# Minibinder design review: an Aminobacterium cofactor biosynthesis protein

The target was the dinitrogenase iron-molybdenum cofactor biosynthesis protein from Aminobacterium, possibly a single domain of it.

Target sequence: MKIAIAKNGDTVSEHFGHVEEFLVVHVENQKEVERKIYATPKGEHVPGAMPQWIATLGADVVITGGIGGRASAMLRAQGIDVLCVKPMSIELTIEAFLNQNLEVLSDQCSHDHSSL

Starting binder sequence: SLKEERELEKAVAKIVKALKKAVKDPKKYSRVERMIVRAARRFGLRRVKIALIYALAADESLSDRDFQKAVRIVEDIIKKLQ

In silico complex, binder last:
């Protein structure tokens, strides 16, 4: 499976729609086998551009500290799970995910951030 | 094909218009369902679902509350068709 993590330096970003980088981690048998950093598309994003771009990366899961309801619905429509988490170290987030200990904040997936 | 894509966009636009009425009037739900069924038969269920959610998300005339209601209507209908 592939997980796409909204990256703000070394921490999980609170702003899915405005993040400049995603870390994509390929997971096999609960182990990381590969990772790659992707720069988000440049320029002003139209509604749906970020969710659509994430889908082209083959992500099965998105991890973010915050996401607007419209972006979240678009990701889920494409079969991509959205995990809202406390903004913390990306490495600790990956470790928690792999150990099945990641705390998901369900109310974060419906945050009223500006629509995409 | 570009022709098929334009026809999907036209069908989706009509369904979005009907959804905007249905969020305010439950009596309109059955018409929305029939339109989604017809579009799904022609273009595929997954393709219609994605196009509808994206068109609703891009519609600035929808409040966030009405957007969420419209998405629930679409998801309920899609669940019935699976």
């Amino acid at each position: 499976m592939k997980i796409a993590i909204a990256k703000n330096g070394d921490t999980v970003s609170e702003h899915f729609g405005h993040v400049e980088e995603f870390l994509v981690v390929h997971v096999e048998n609960q182990k990381e086998v590969e990772r790659k950093i992707y720069a988000t598309p440049k320029g002003e994003h139209v509604p749906g551009a970020m969710p659509q771009w994430i889908a082209t990366l083959g992500a099965d899961v998105v991890i973010t500290g915050g996401i607007g309801g419209r972006a979240s619905a678009m990701l889920r429509a494409q079969g991509i799970d959205v995990l809202c988490v406390k903004p913390m170290s990306i490495e600790l987030t990956i470790e928690a995910f792999l150990n099945q200990n990641l705390e998901v904040l369900s109310d974060q997936c419906s945050h009223d951030h500006s629509s995409l | 094909s570009l022709k098929e894509e334009r026809e999907l966009e036209k069908a989706v636009a009509k369904i979005v218009k009907a959804l905007k009425k249905a969020v305010k009037d439950p009596k309109k739900y059955s018409r929305v369902e029939r339109m989604i069924v017809r579009a799904a038969r022609r273009f595929g269920l997954r393709r219609v679902k994605i196009a509808l959610i994206y068109a609703l998300a891009a519609d600035e005339s929808l409040s966030d509350r009405d957007f969420q209601k419209a998405v629930r209507i679409v998801e309920d209908i899609i669940k019935k068709l699976q």

All structures and effects on binding described here were computed predictions, not measurements.

## 1. p.Ile50Lys and p.Tyr54Ile

Both mutations lay in the binder's helix 3. Ile50 had rested against target Gln78, while Tyr54 had covered target Gly48 and Met74 and hydrogen-bonded to Gln78 and the Gln52 backbone. This candidate was predicted to bind less tightly than the parent sequence, here the starting binder.

Lys50 still met target Gln78. Ile54 reached Met74 and Gln78 but lacked the Gly48 contact and hydrogen bonds, and binder Ala58 left target Pro47. Removing the ring may have mattered, though neither mutation was isolated.

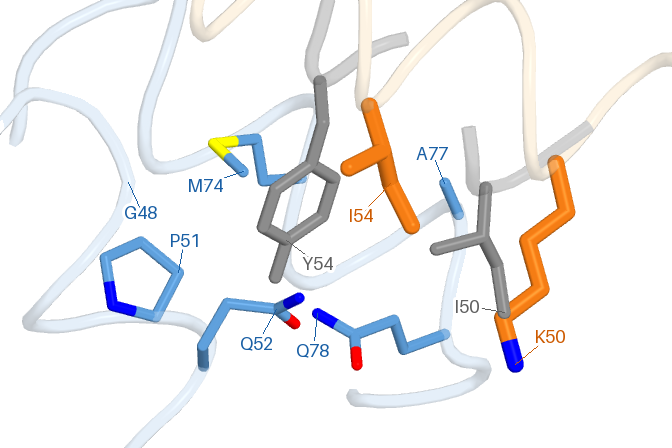
p.Tyr54Ile and p.Ile50Lys near target Gly48, Met74 and Gln78, with old side chains gray, new ones orange and target residues blue. Each close-up shows one of several predicted models, with close polar atoms joined by dashes; some don't hold up in repeat predictions, and the text doesn't count them.

## 2. p.Ile53Phe and p.Tyr54Lys

Binder Ile53 had lain against Ala73, Met74 and Ala77 of the target helix, beside Tyr54 on Gly48 and Met74. Predicted binding showed a large loss relative to the parent sequence, which was retained.

The binder shifted. Phe53 met target Ala73, Arg76 and Ala77, Lys54 only grazed Ala77, and binder Lys49 gained a salt bridge with target Asp81. Added bulk at 53, the missing ring at 54, or both may have displaced the helix.

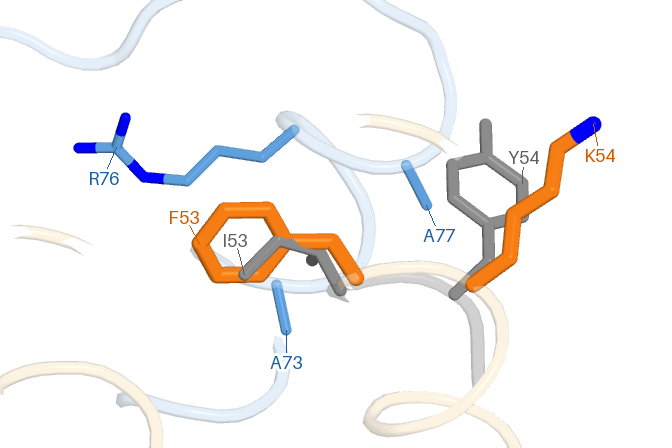
p.Ile53Phe and p.Tyr54Lys near target Ala73, Arg76 and Ala77, with the old binder superimposed on the new pose.

## 3. p.Arg46Thr and p.Phe67Val

Binder Arg46 had brushed target Gln78, and Phe67, in helix 4, had leaned on target Arg70 and Ala73. Together the mutations probably impaired binding, according to the prediction, and were dropped.

Thr46 made no lasting contact, and Val67 kept only Arg70. Binder Val71 and Glu75 engaged target Ala73 and Arg76, but Ile50 left target Gln78 and Ile53 left Met74. Valine was perhaps too small to replace the ring.

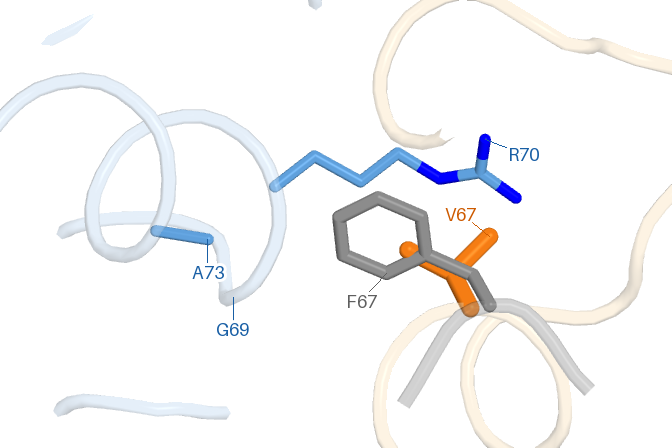
p.Phe67Val beside target Gly69, Arg70 and Ala73.

## 4. p.Ile53Val

Binder Ile53 had occupied the nonpolar patch of target Ala73, Met74 and Ala77. The valine candidate was predicted to bind more tightly and became the parent sequence.

Val53 touched the same residues, so the contacts did not explain the gain. A side chain one carbon smaller may have fitted this shallow surface more comfortably.

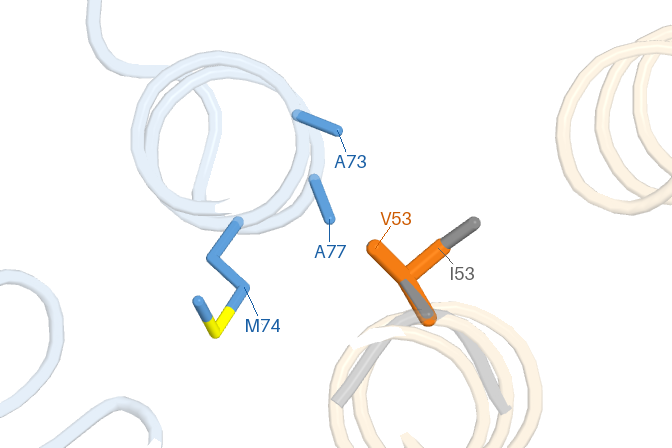
p.Ile53Val against target Ala73, Met74 and Ala77.

## 5. p.Lys49Asp and p.Asp64Asn

Binder Lys49, in helix 3, had rested on target Ala77, and Asp64, in helix 4, had formed a salt bridge with target Arg70. Computed binding fell far below that of the parent sequence.

Asp49 scarcely reached Ala77, and neutral Asn64 offered Arg70 only a hydrogen bond. The binder's backbone bond to Arg70 moved from Asp59 to Leu56. Lost charge pairing and poorer packing could each have contributed.

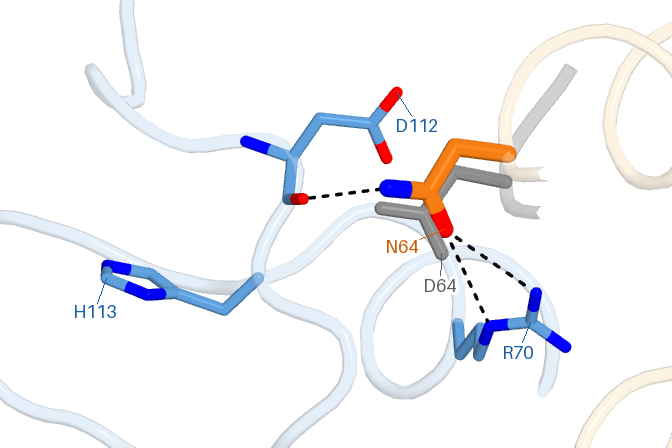
p.Asp64Asn near target Arg70, Asp112 and His113.

## 6. p.Glu60Asp

Glu60, in the binder loop between helices 3 and 4, had no consistent target partner. Shortening it probably made no difference to modelled binding, and the parent sequence stood.

Asp60 also stayed clear of the target, so this conservative exchange apparently had little to disturb.

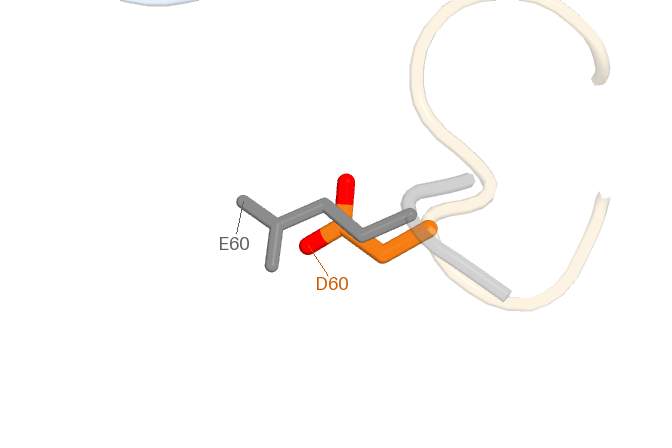
p.Glu60Asp, with no target residue near enough to draw.

## 7. p.Ile50Val and p.Asp64Phe

In the parent sequence, Ile50 touched target Ala77 and Gln78, and Asp64 paired with target Arg70. This candidate was predicted to bind far less tightly.

Val50 kept only Gln78. Phe64 lay against target Gly69 and Asp112, and binder Asp59 lost its backbone bond to Arg70. The new packing seemingly could not replace the salt bridge, although the smaller residue at 50 may have shared the blame.

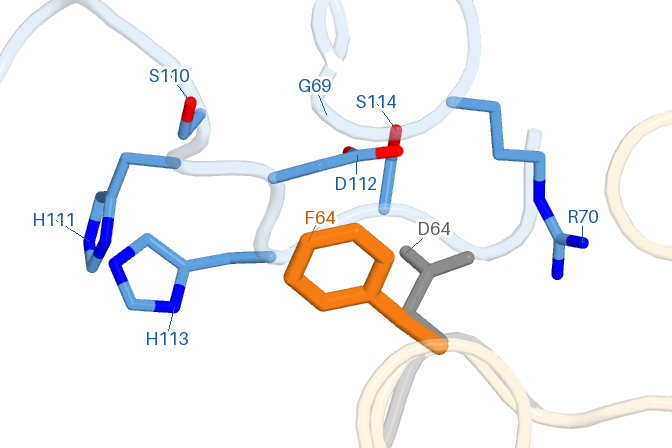
p.Asp64Phe near target Gly69, Arg70 and Asp112.

## 8. p.Tyr54Ser and p.Phe67Lys

Binder Tyr54 had covered target Gly48 and Met74 and bonded to the Gln52 backbone, while Phe67 had covered target Arg70 and Ala73. The predicted result was a large loss against the parent sequence.

The binder could not be placed reliably, leaving no contacts to interpret. Exchanging both rings for polar side chains plausibly removed too much nonpolar surface.

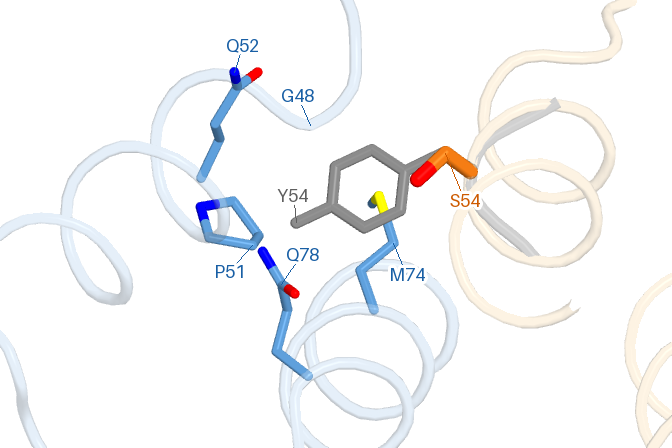
p.Tyr54Ser near target Gly48, Gln52 and Met74, with the variant superimposed on the earlier design's pose.

## 9. p.Glu75Tyr

Glu75, in the binder's helix 4, had held no stable target contact. Tyrosine probably left predicted binding unchanged and was not adopted.

Tyr75 only skimmed target Arg76 and Ala77, presumably burying too little of its ring to help.

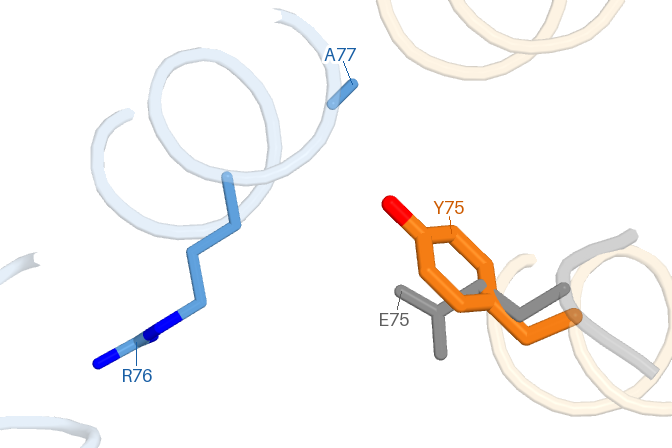
p.Glu75Tyr beside target Arg76 and Ala77.

## 10. p.Gln68Arg

Binder Gln68, also in helix 4, had made glancing contact with target Gly69. This candidate was expected to bind about as tightly as the parent sequence, which was kept.

Arg68 found no regular partner, even with target Asp112 nearby, suggesting that the position contributed little.

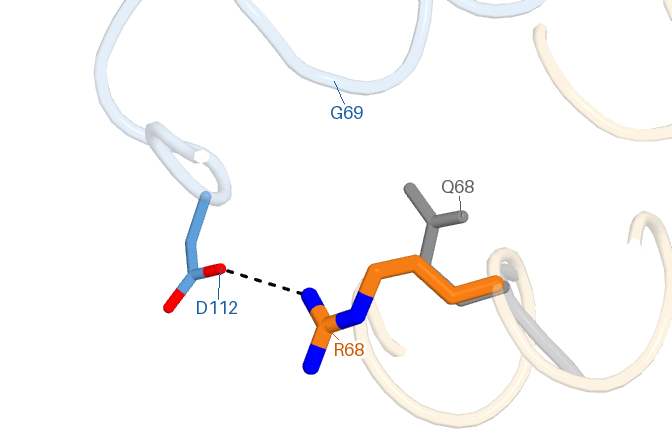
p.Gln68Arg near target Gly69 and Asp112.

## 11. p.Tyr54Ile

Binder Tyr54 had spanned target Gly48 and Met74 and bonded to the Gln52 backbone. With this mutation alone, predicted binding suffered a large loss relative to the parent sequence.

Ile54 touched Gln52 and Met74 but lost Gly48 and the hydrogen bond. Hydrophobicity alone appeared insufficient: glycine leaves the backbone exposed, and a flat ring can cover it better than a short, branched chain.

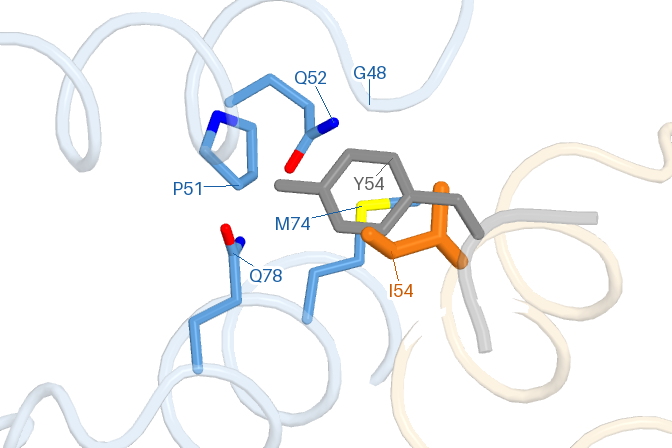
p.Tyr54Ile among target Gly48, Gln52 and Met74.

## 12. p.Arg46Tyr and p.Phe67Leu

Binder Arg46 had lain at the edge of target Gln78, and Phe67 against target Arg70 and Ala73. The pair probably impaired binding severely, as modelled, and was discarded.

No dependable arrangement of the complex emerged. Leucine may have been a poor substitute for the ring, but an effect of Tyr46 could not be excluded.

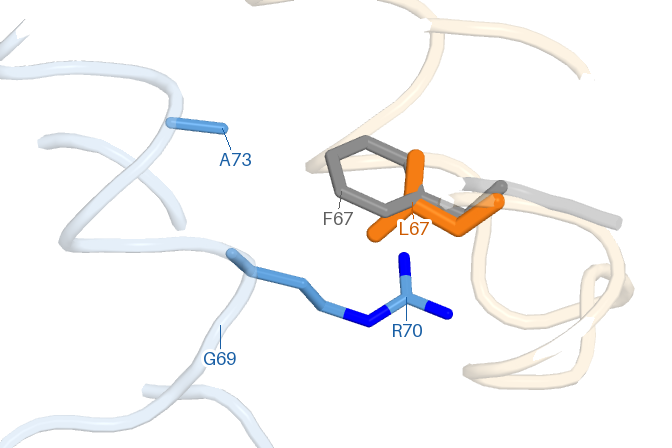
p.Phe67Leu near target Gly69, Arg70 and Ala73.

## 13. p.Asp64Leu

Binder Asp64 had supplied the negative charge opposite target Arg70. The leucine candidate was predicted to bind far less tightly than the parent sequence.

Leu64 merely brushed target Arg70 and Asp112. Binder Asp59 again lost its backbone bond to Arg70, as with Asn64 and Phe64. This single mutation suggested that the carboxylate both attracted the arginine and positioned it for the binder loop.

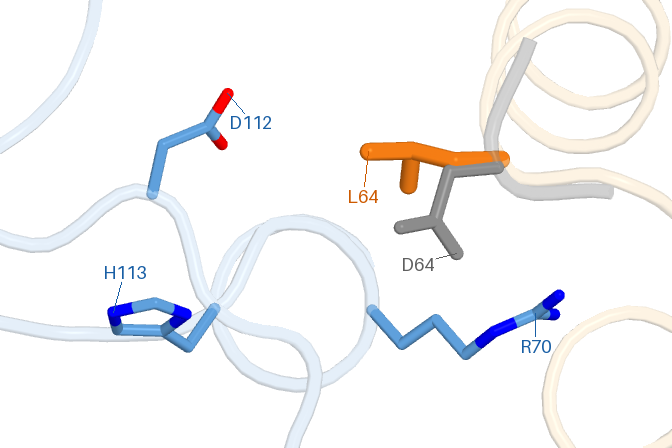
p.Asp64Leu near target Arg70, Asp112 and His113.

## 14. p.Phe67Glu

The binder's Phe67 ring had rested across target Arg70 and Ala73. Computed binding dropped sharply relative to the parent sequence.

The binder's placement became uncertain. Although glutamate can pair with arginine, this site appeared to need a broad nonpolar face, consistent with the candidates carrying valine, lysine and leucine there.

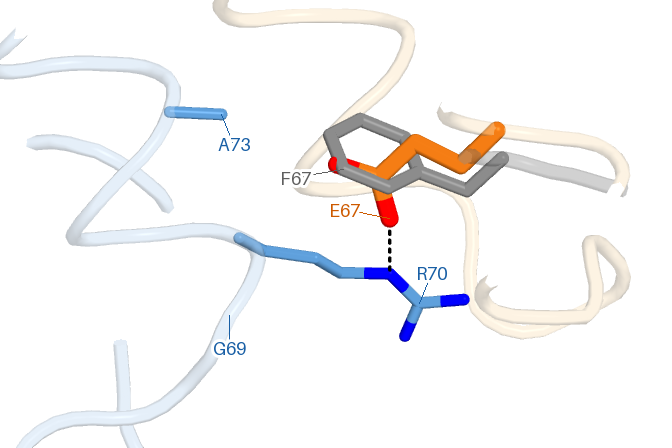
p.Phe67Glu near target Gly69, Arg70 and Ala73.

## 15. p.Tyr54Arg and p.Gln68Thr

Binder Tyr54 had engaged target Gly48, Gln52 and Met74, while Gln68 had just reached target Gly69. These mutations probably weakened binding in the model and were not kept.

Arg54 only grazed Gln52 and Met74, and Thr68 had no persistent contact. Since position 68 had tolerated arginine, the lost ring was the likelier cause.

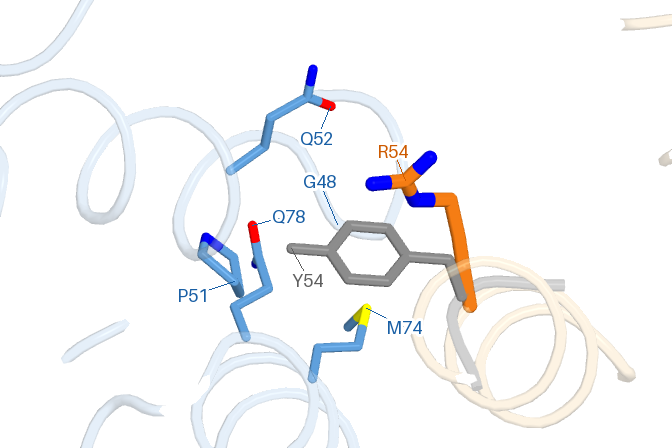
p.Tyr54Arg near target Gly48, Gln52 and Met74.

## 16. p.Tyr54Phe and p.Ala57Pro

Binder Tyr54 had covered target Gly48 and Met74 and bonded to the Gln52 backbone. Ala57, late in helix 3, had touched Met74 and hydrogen-bonded through its backbone to target Arg70. This candidate was predicted to bind far less tightly than the parent sequence.

The prediction gave no trustworthy binding position. Proline cannot donate a helical hydrogen bond and may have distorted the backbone facing Arg70, though this pair could not separate that from the loss of the tyrosine hydroxyl.

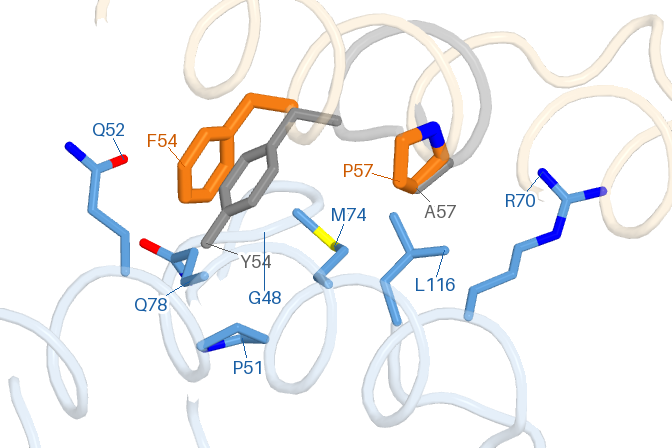
p.Tyr54Phe and p.Ala57Pro near target Gly48, Arg70 and Met74.

## 17. p.Lys49Leu and p.Tyr54Phe

Binder Lys49 had lain against target Ala77, and Tyr54 against target Gly48 and Met74, with its bond to Gln52. Predicted binding showed a gain, and this candidate, still carrying Val53, became the parent sequence.

Leu49 kept Ala77, offering the alanine a fully nonpolar partner. Phe54 covered Gly48, Met74 and Gln78 without the hydrogen bond. Neither mutation could be credited alone, but the hydroxyl appeared dispensable, pointing to proline as the trouble in candidate 16.

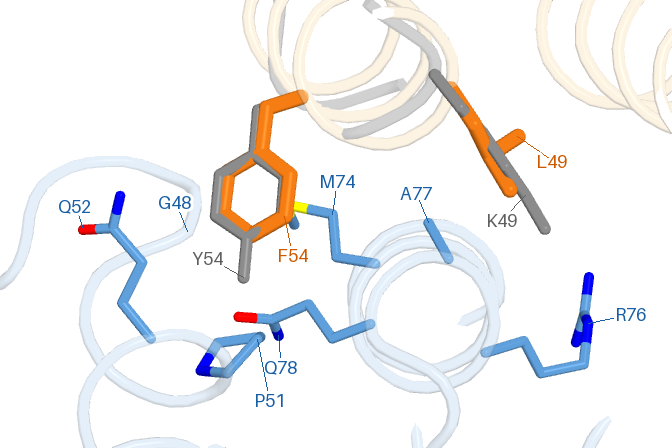
p.Tyr54Phe and p.Lys49Leu near target Gly48, Met74, Ala77 and Gln78.

## 18. p.Leu49Phe

Binder Leu49 had sat against target Ala77. The larger side chain probably made no difference to predicted binding, so leucine stayed.

Phe49 likewise touched only Ala77, which presumably offered no more surface to cover. A salt bridge present in the parent sequence, between binder Glu75 and target Arg76, disappeared without evident cost.

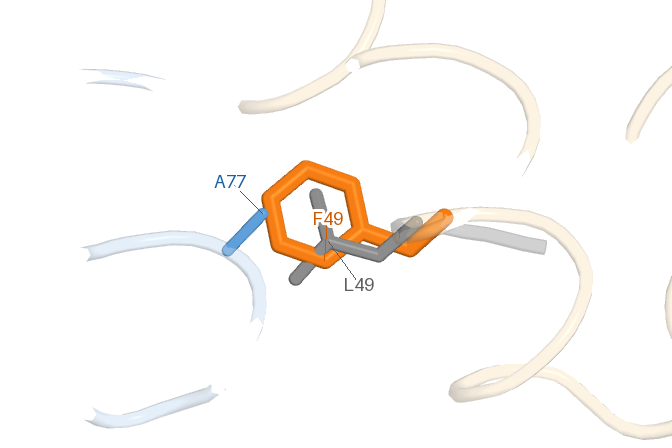
p.Leu49Phe beside target Ala77.

## The final design and what the predictions favored

Candidate 17 was the best overall, carrying p.Lys49Leu, p.Ile53Val and p.Tyr54Phe. Its interface was confidently modelled, and its predicted binding was far better than the starting binder's.

Final binder sequence: SLKEERELEKAVAKIVKALKKAVKDPKKYSRVERMIVRAARRFGLRRVLIALVFALAADESLSDRDFQKAVRIVEDIIKKLQ

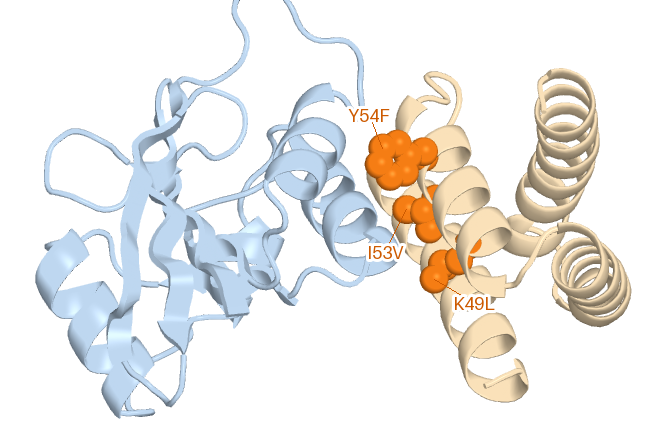
The final complex, with the target pale blue, the binder pale orange and side chains differing from the start as orange spheres.

The predictions favored nonpolar side chains from binder helix 3 along target Ala73, Met74, Ala77 and Gln78: leucine or phenylalanine at 49, isoleucine at 50 and compact valine at 53. Position 54 called for an aromatic ring over target Gly48 and Met74, with no apparent need for a hydroxyl.

Target Arg70 was the polar anchor, held by binder Asp64 and the backbones of Ala57, Asp59 and Leu62. Binder Phe67 lay across that arginine and target Ala73, which binder Val71 also touched. Single mutations at binder positions 60, 68 and 75 changed little.

The predictions argued against removing the negative charge at 64 or the ring at 54 or 67. On weaker evidence from paired mutations, they also disfavored proline at 57, a bulky residue at 53 and aspartate at 49.